# Editing an antibody Fv against a plasmid stabilization protein

The target was a plasmid stabilization protein from Bacteroidota, possibly just one domain of it.

Target sequence: MLILQTIQLFQQADELEEIPNVKKLKGHPNAYRYRKGIYRIGFFVENNTIIFAAFAPRGKIYRKFP

Starting Fv, with heavy (HC) and light (LC) chains each numbered sequentially: VH: QVQLQESGPGLVKPSETLSLTCTVSGGSIKSVIASWGWIRQPPGKGLEWIGSINHSGSTNYNPSLKSRVTISVDTSKNQFSLKMNSMTAADTAVYYCARIKIIPDPNGRARPNLIIQYWGQGTLVTVSS VL: QSALTQPPSVSGAPGQRVAISCTGSSANIGAGNAVHWYQQLPRTAPKLLIYGNSLRQSGVPDRFSGSQSGTSASLVITGLQPEDEADYFCQSYDSSLNALVFGTGTKVTVL

Predicted structure:
């Protein structure tokens, strides 16, 4: 399952910026994009929680995320 | 790598206030995926969560201790601290500071998933006359 | 009354299998909150061993494994070795307390 691989990556890094293929998105304080293969996963970091908010092929994620 | 060092007195008189500081090195206390916490362990006993504070100053306290605990952060010194009022012999313990890391939920749900990533070495606090 | 209960001790000979249970409630493990495990060697701070129910921290041998079912979790050590003699604690999040909770701890003795 891809979620378990993502958890391992998040645990291995001390900061989000150290995780390969994670980018902080401009114009929103807590929004990030994580790239996995041809897909992009949008997420927020709020209230001690990582909240997955979008999942789309490359190029489509920015139509509504953040 | 992030490292944590507790500092403060090892002996506290009954009814007085414990004050401990944790100095963070090798990383920023402002991290958005971390919170900074205190955990204690009475000699020969188990671990007890005390509470934590995040980069924005939001706190989370163990409800059983909340009335006498304050955790604060000083971002300019890369430090966070614990105050615990009205100490008694039952509060004698090793006190650990810790980096608590936010990771994704294993089922992808919007719920907290918090691990204690790094621990300080611990400092024994004895409450005695 | 701890939110997560563990046996006080388990023992085994070198090479044997031991299992440590972590029994919670509908407010923590039964709510679907993940379980993490820590190893505490004598006179040292705990260190992360297993996280997210079953993921091994970097450097942890594959003879350590974790699982979760219902309101309980389990840490299994196969091929028990002398260096595994330590205290082991489970940890989760309790949704009713809105707080982290630790298990009561288990001492593993290698015979």
């Amino acid at each position: 399952m891809l979620i378990l691989q993502t958890i391992q990556l998040f645990q291995q890094a001390d900061e989000l910026e150290e995780i390969p293929n994670v980018k902080k998105l401009k114009g929103h304080p807590n929004a990030y994009r994580y790239r996995k293969g041809i897909y992009r996963i949008g997420f927020f970091v709020e209230n001690n929680t990582i909240i997955f908010a979008a999942f789309a092929p490359r190029g489509k994620i920015y139509r509504k995320f953040p | 790598q992030v490292q944590l060092q507790e500092s403060g007195p090892g002996l506290v008189k009954p009814s007085e206030t414990l004050s401990l500081t944790c100095t963070v090195s090798g990383g920023s206390i402002k991290s958005v995926i971390a919170s900074w916490g205190w955990i204690r362990q009475p000699p020969g006993k188990g671990l007890e969560w005390i509470g934590s504070i995040n980069h924005s100053g939001s706190t989370n306290y163990n409800p059983s201790l909340k009335s006498r605990v304050t955790i604060s952060v000083d971002t300019s010194k890369n430090q966070f601290s614990l105050k615990m009022n009205s100490m008694t012999a039952a509060d004698t313990a090793v006190y650990y500071c810790a980096r608590i890391k936010i990771i994704p939920d294993p089922n992808g749900r919007a719920r907290p998933n918090l691990i204690i990533q790094y621990w300080g070495q611990g400092t024994l606090v004895t409450v005695s006359s | 009354q701890s939110a997560l209960t563990q046996p006080p001790s388990v023992s085994g000979a070198p090479g044997q299998r031991v299992a440590i249970s972590c029994t919670g409630s509908s407010a923590n493990i039964g709510a679907g909150n993940a379980v993490h495990w820590y190893q505490q060697l004598p006179r040292t701070a705990p260190k992360l061993l297993i996280y997210g129910n079953s993921l091994r921290q970097s450097g942890v041998p594959d003879r350590f494994s974790g699982s979760q079912s219902g309101t309980s979790a389990s840490l299994v050590i196969t091929g028990l070795q002398p260096e595994d003699e330590a205290d082991y604690f489970c940890q989760s999040y309790d949704s009713s307390l809105n707080a982290l909770v630790f298990g009561t701890g288990t001492k593993v003795t290698v015979l």

All structures and binding effects here were computed rather than measured, and they may be mistaken.

## Trial 1: LC Y51W

LC Y51W scored below the starting design, which remained the reference, the best design so far. Tryptophan at this framework position lay against target I7, Q8 and Q11, just as tyrosine had. Elsewhere, some contacts formed while others broke, including HC I102 with target I50 and HC P104 with target F10. The larger ring found no new partner and may have nudged the heavy chain out of place.

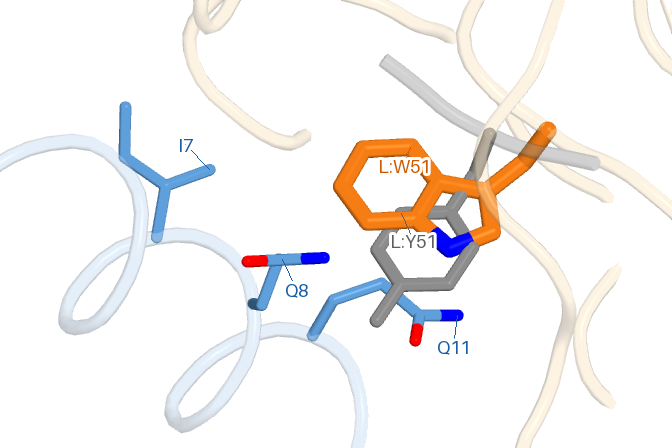
LC Y51W beside target I7, Q8 and Q11, with the old side chain in gray, the new one in orange and target residues in blue. Dashes in these pictures mark polar contacts in a single prediction; only those that persist from model to model count as bonds in the text.

## Trial 2: HC S31M

Predicted affinity fell with HC S31M, and the edit was dropped. The CDR-H1 serine had hydrogen-bonded to target E15, whereas methionine only rested against target D14, E15 and L16. The salt bridge from HC R99 to target E15 also disappeared. A small hydroxyl probably suited this acidic loop better than a long nonpolar side chain.

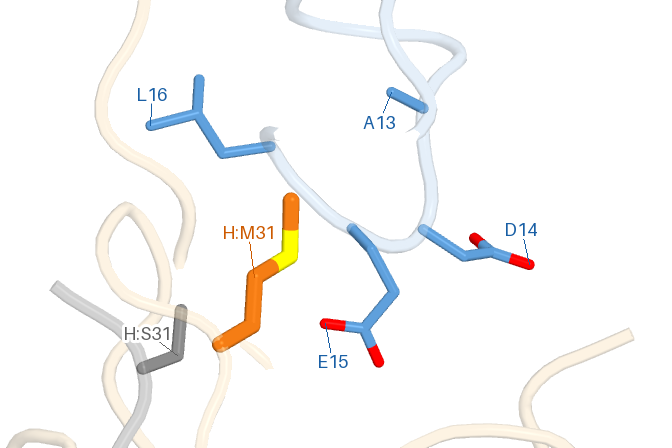
HC S31M with target A13, D14, E15 and L16.

## Trial 3: HC P104L

HC P104L scored above the starting design and became the reference. In CDR-H3, proline had nestled against target I7, F10, I50 and F52. With leucine the pose shifted: its side chain met target T49 and I51, and its backbone hydrogen-bonded to the backbones of target I50 and F52.

Proline lacks an amide hydrogen, so replacing it plausibly helped the loop pair with the target's strand. HC S31 also gained hydrogen bonds to target D14 and N48, although the salt bridge between HC R99 and target E15 was lost.

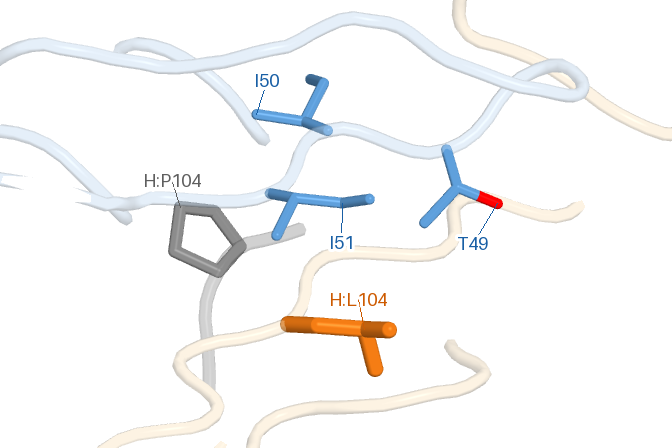
HC P104L near target T49, I50 and I51, with the old binder laid onto the new pose.

## Trial 4: HC N54L + I115M

With HC N54L + I115M, predicted affinity fell sharply, and neither edit was kept. In CDR-H2, leucine touched target N47 and N48 but could not make asparagine's hydrogen bond to the latter. In CDR-H3, methionine pressed on target Q11, which isoleucine had only grazed. HC L104 also lost its backbone bond to target F52. The missing hydrogen bonds may have outweighed the added packing, but neither edit could be singled out.

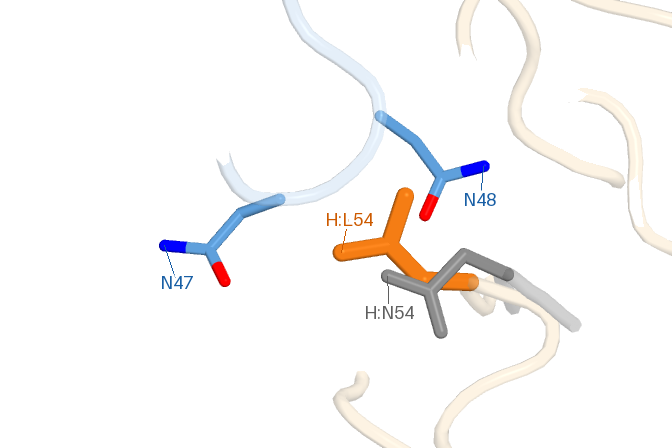
HC N54L beside target N47 and N48.

## Trial 5: HC L104F

HC L104F scored far below the reference, so leucine stayed. Phenylalanine lay against target I50 and F52, giving up leucine's packing on target T49 and I51 and its backbone bonds to the strand. An amide hydrogen alone was evidently not enough. The bulky ring may have drawn the loop away from the geometry needed for pairing.

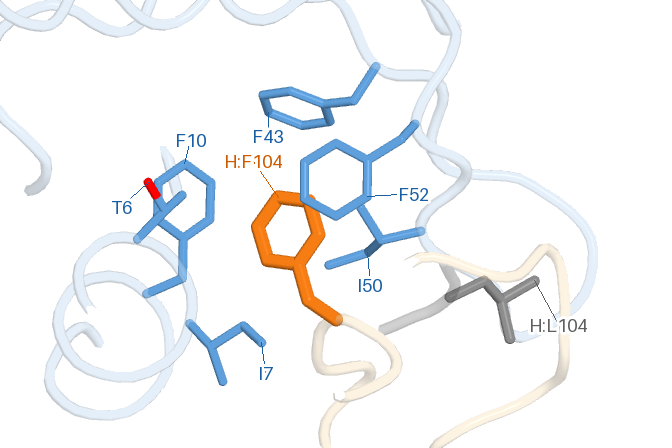
HC L104F among target T6, I7, F10, F43, I50 and F52, with the old binder laid onto the new pose.

## Trial 6: HC S35N + G108F

Predicted affinity rose with HC S35N + G108F, and both edits joined HC P104L in the new reference. The CDR-H1 serine had hardly reached target N48, whereas the longer asparagine hydrogen-bonded to its backbone. HC position 108, in CDR-H3, had no lasting target contact as either residue. Nearby, HC I115 settled against target Q11, and HC Q117 and Y118 gained contacts with target D14.

The asparagine's bond was the most direct explanation, but phenylalanine could have helped by restricting the loop, and the pair did not separate these effects.

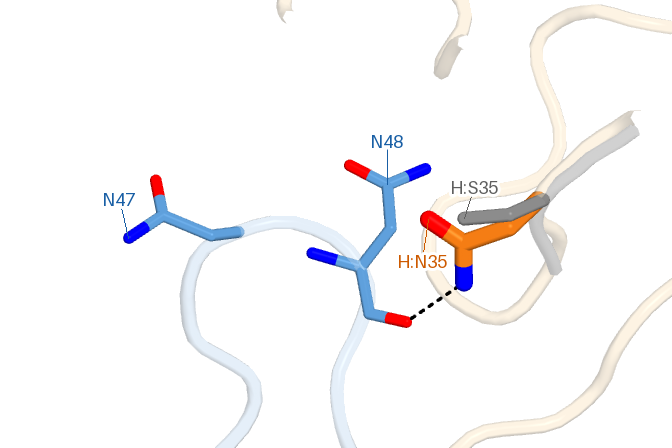
HC S35N beside target N47 and N48.

## Trial 7: HC A110K

HC A110K left predicted affinity essentially unchanged and was not adopted. Neither alanine nor lysine at this CDR-H3 position held a consistent contact with the target, so the added charge probably faced solvent. HC I115 lost its packing on target Q11 at no apparent cost.

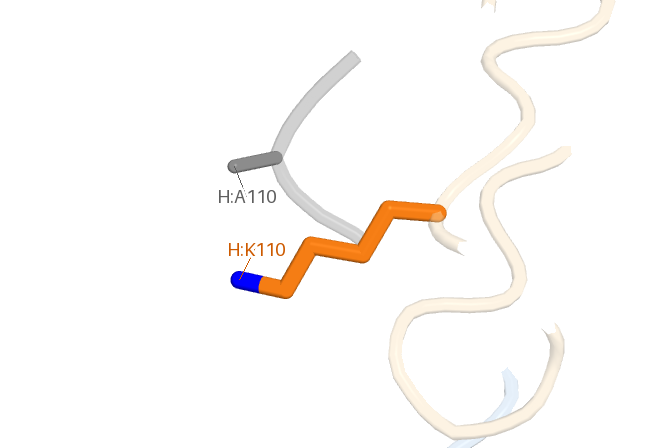
HC A110K, with the old binder laid onto the new pose and no target residue near enough to draw.

## Trial 8: HC K101E + I115N

The pair HC K101E + I115N scored far below the reference and was discarded. The CDR-H3 lysine had hydrogen-bonded to the backbones of target F10, Q11 and A13, while isoleucine had leaned on target Q11. The variant could not be placed reliably, so its contacts were unknown.

Backbone carbonyls at the end of a helix welcome a positive hydrogen-bond donor and tend to repel glutamate. That made the charge reversal a likely cause, though the asparagine may have contributed.

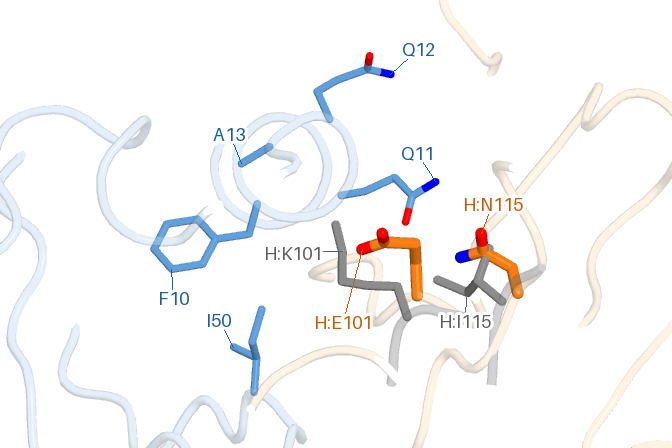
HC K101E + I115N near target F10, Q11, Q12, A13 and I50, with the variant laid onto the earlier design's pose.

## Trial 9: HC L104P + I115G

Predicted affinity fell under HC L104P + I115G, leaving the reference in place. Proline returned to target I7, F10, I50 and F52, and also touched target Q11 and formed a backbone hydrogen bond to it. Leucine's strand pairing was gone, and glycine lost isoleucine's contact with target Q11. Either loss could have mattered.

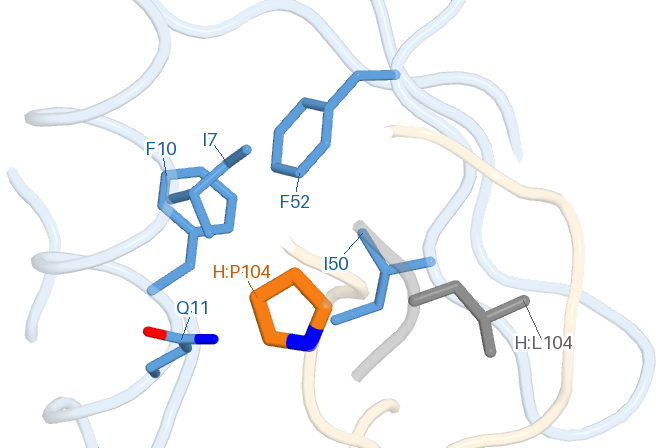
HC L104P among target I7, F10, Q11, I50 and F52, with the old binder laid onto the new pose.

## Trial 10: HC I115G

On its own, HC I115G scored far below the reference and was set aside. Its contact with target Q11 vanished, along with the bonds from HC N35 to target N48 and from HC I102 to target I50.

Since the target Q11 contact had been dispensable in trial 7, isoleucine more likely mattered by supporting the shape of CDR-H3, which flexible glycine could loosen. The milder fall in trial 9 suggested that the proline-containing loop depended less on this support.

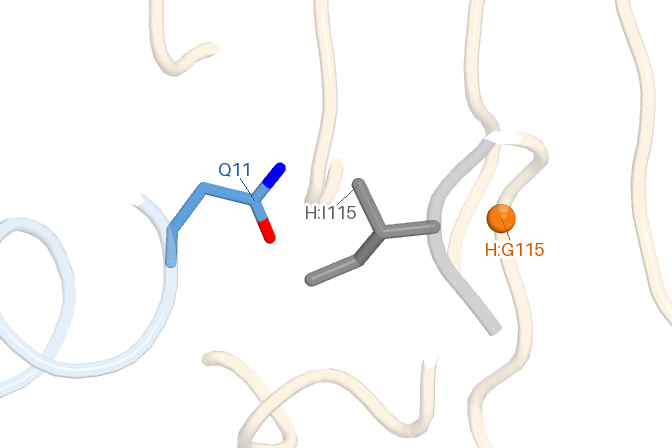
HC I115G next to target Q11.

## Trial 11: HC N54A

HC N54A lowered predicted affinity, so asparagine was retained. Alanine still touched target N48 but could not hydrogen-bond to it, and neighboring HC H55 lost its bond to the same residue. As with leucine in trial 4, nonpolar contact seemed a poor substitute for an amide at this polar loop.

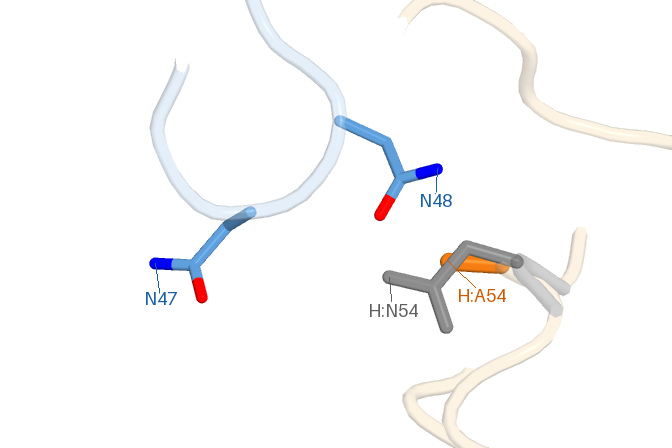
HC N54A beside target N47 and N48.

## Trial 12: HC L104P + R111L

HC L104P + R111L scored about level with the reference and did not replace it. The pose shifted, and proline exchanged the strand pairing for packing on target F10, I50 and F52. At HC position 111 in CDR-H3, arginine had made no stable contact, and leucine merely brushed target N48 and T49.

HC R99 regained its salt bridge to target E15, while HC S31 lost two hydrogen bonds. This alternative arrangement may have offset the lost pairing, so the advantage of HC L104 appeared to depend on context.

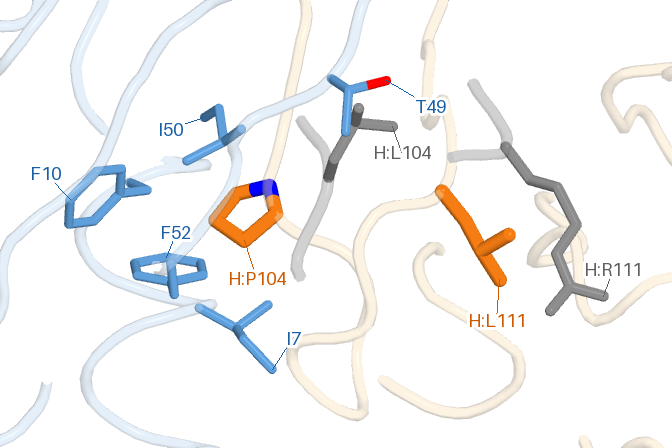
HC L104P + R111L with target I7, F10, T49, I50 and F52, the old binder laid onto the new pose.

## Trial 13: LC Y51G + L55Q

Predicted affinity held roughly steady with LC Y51G + L55Q, and the reference stood. Tyrosine had covered target Q8 and Q11, but glycine scarcely reached the latter. In CDR-L2, glutamine kept only target Q8 of leucine's partners, losing target L4 and I7. This light-chain packing seemed dispensable, although new hydrogen bonds from HC N113 to target Q11 and HC Q117 to target Q12 may have compensated.

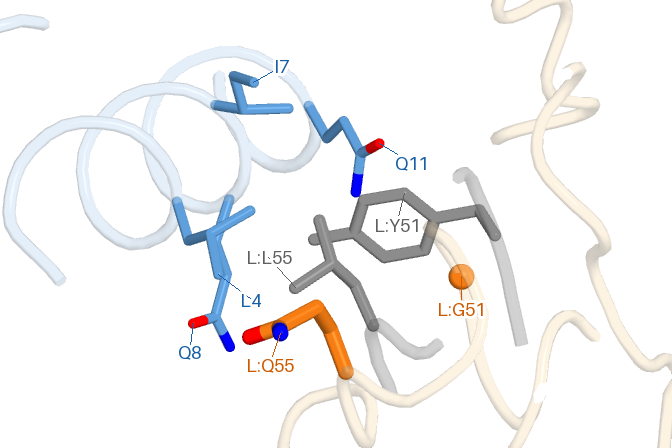
LC Y51G + L55Q facing target L4, I7, Q8 and Q11.

## Trial 14: HC V32N + I115K

A large fall in predicted affinity followed HC V32N + I115K, and both edits were dropped. In CDR-H1, asparagine touched target V45 as valine had. Lysine kept the contact with target Q11 and added a hydrogen bond to its backbone. Bonds elsewhere were traded, with HC N54 losing target N48.

The contacts did not readily explain so large a fall. Placing an amide against a nonpolar residue, or losing isoleucine's support of the loop, could each have contributed.

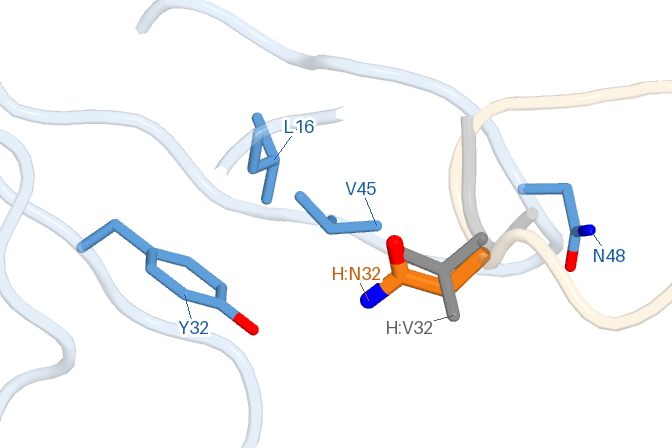
HC V32N among target L16, Y32, V45 and N48.

## Trial 15: HC N35S + I102F

The variant with HC N35S + I102F scored far below the reference and was not carried forward. Returning to serine removed the hydrogen bond to the backbone of target N48. In CDR-H3, phenylalanine preserved isoleucine's packing on target T49 and its backbone bond with target I50. The result fitted a useful role for HC N35, but crowding by the new ring could not be excluded.

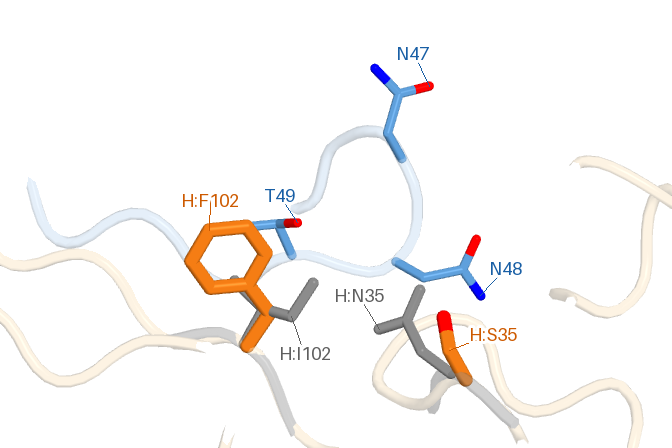
HC N35S + I102F near target N47, N48 and T49.

## Trial 16: HC A34T + K101L

Predicted affinity fell steeply with HC A34T + K101L, so the reference was kept. No dependable pose emerged. The backbone of the CDR-H1 alanine had bonded to target N48, and a branched threonine might have disturbed that fit. Leucine had no side-chain donor to replace lysine's bonds to target F10, Q11 and A13, a deficit shared with glutamate in trial 8.

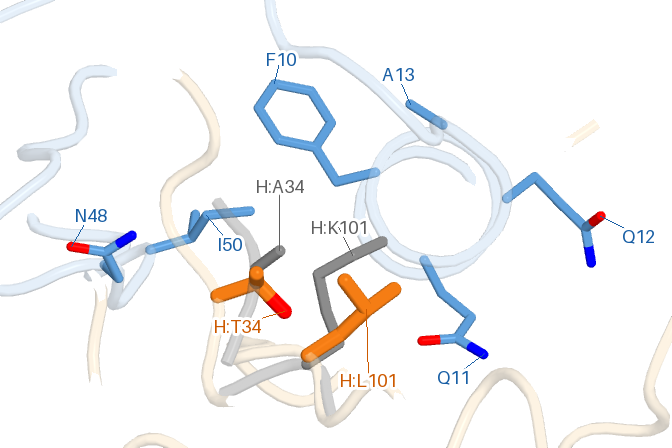
HC A34T + K101L near target F10, Q11, Q12, A13, N48 and I50, with the variant laid onto the earlier design's pose.

## Trial 17: HC I33F + K101H

HC I33F + K101H scored far below the reference and was discarded. The CDR-H1 phenylalanine kept isoleucine's contacts with target D14, E15, L16 and I50, and added target A13 and I19. Histidine packed against and hydrogen-bonded to target Q11, but lost lysine's bonds to target F10 and A13. Shorter and usually uncharged, it probably capped the helix less well, though the phenylalanine may also have been too bulky.

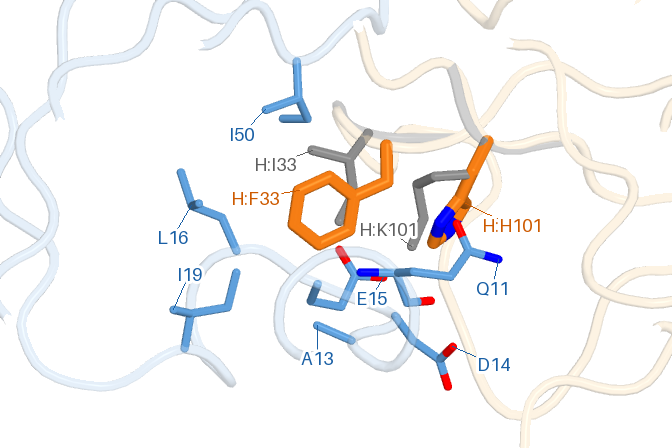
HC I33F + K101H among target Q11, A13, D14, E15, L16, I19 and I50.

## What the predictions favored

The best design came from trial 6 and carried HC S35N + P104L + G108F. It scored far above the start, with a moderately confident predicted interface.

Final sequence: VH: QVQLQESGPGLVKPSETLSLTCTVSGGSIKSVIANWGWIRQPPGKGLEWIGSINHSGSTNYNPSLKSRVTISVDTSKNQFSLKMNSMTAADTAVYYCARIKIILDPNFRARPNLIIQYWGQGTLVTVSS VL: QSALTQPPSVSGAPGQRVAISCTGSSANIGAGNAVHWYQQLPRTAPKLLIYGNSLRQSGVPDRFSGSQSGTSASLVITGLQPEDEADYFCQSYDSSLNALVFGTGTKVTVL

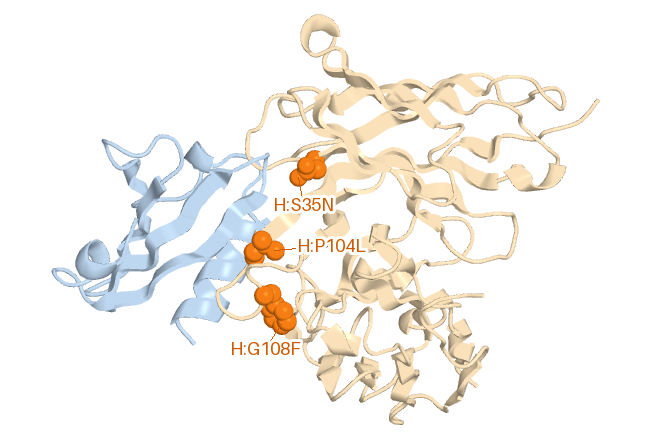
The final complex, with the target in pale blue, the binder in pale orange and side chains that differ from the start as orange spheres.

The predictions favored a CDR-H3 that paired with the target's strand at I50 and F52 through the backbones of HC I102 and L104. Leucine suited HC position 104, while proline kept pace only alongside HC R111L. Lysine at HC 101 supplied a long, positive donor to the backbone of target F10, Q11 and A13. Every variant replacing it or HC I115 scored lower, although only HC I115G was tested alone.

The target's loops favored polar partners: HC S31 for target E15, and HC N54 and probably HC N35 for target N48. Nonpolar HC V32 and I33 covered target V45 and L16. HC position 110 and the light-chain contacts were more forgiving, apart from tryptophan at LC 51.

The edits to avoid, by these predictions, were those that traded hydrogen bonds for nonpolar contact, put an aromatic ring at HC 104, or removed the side chain of HC I115.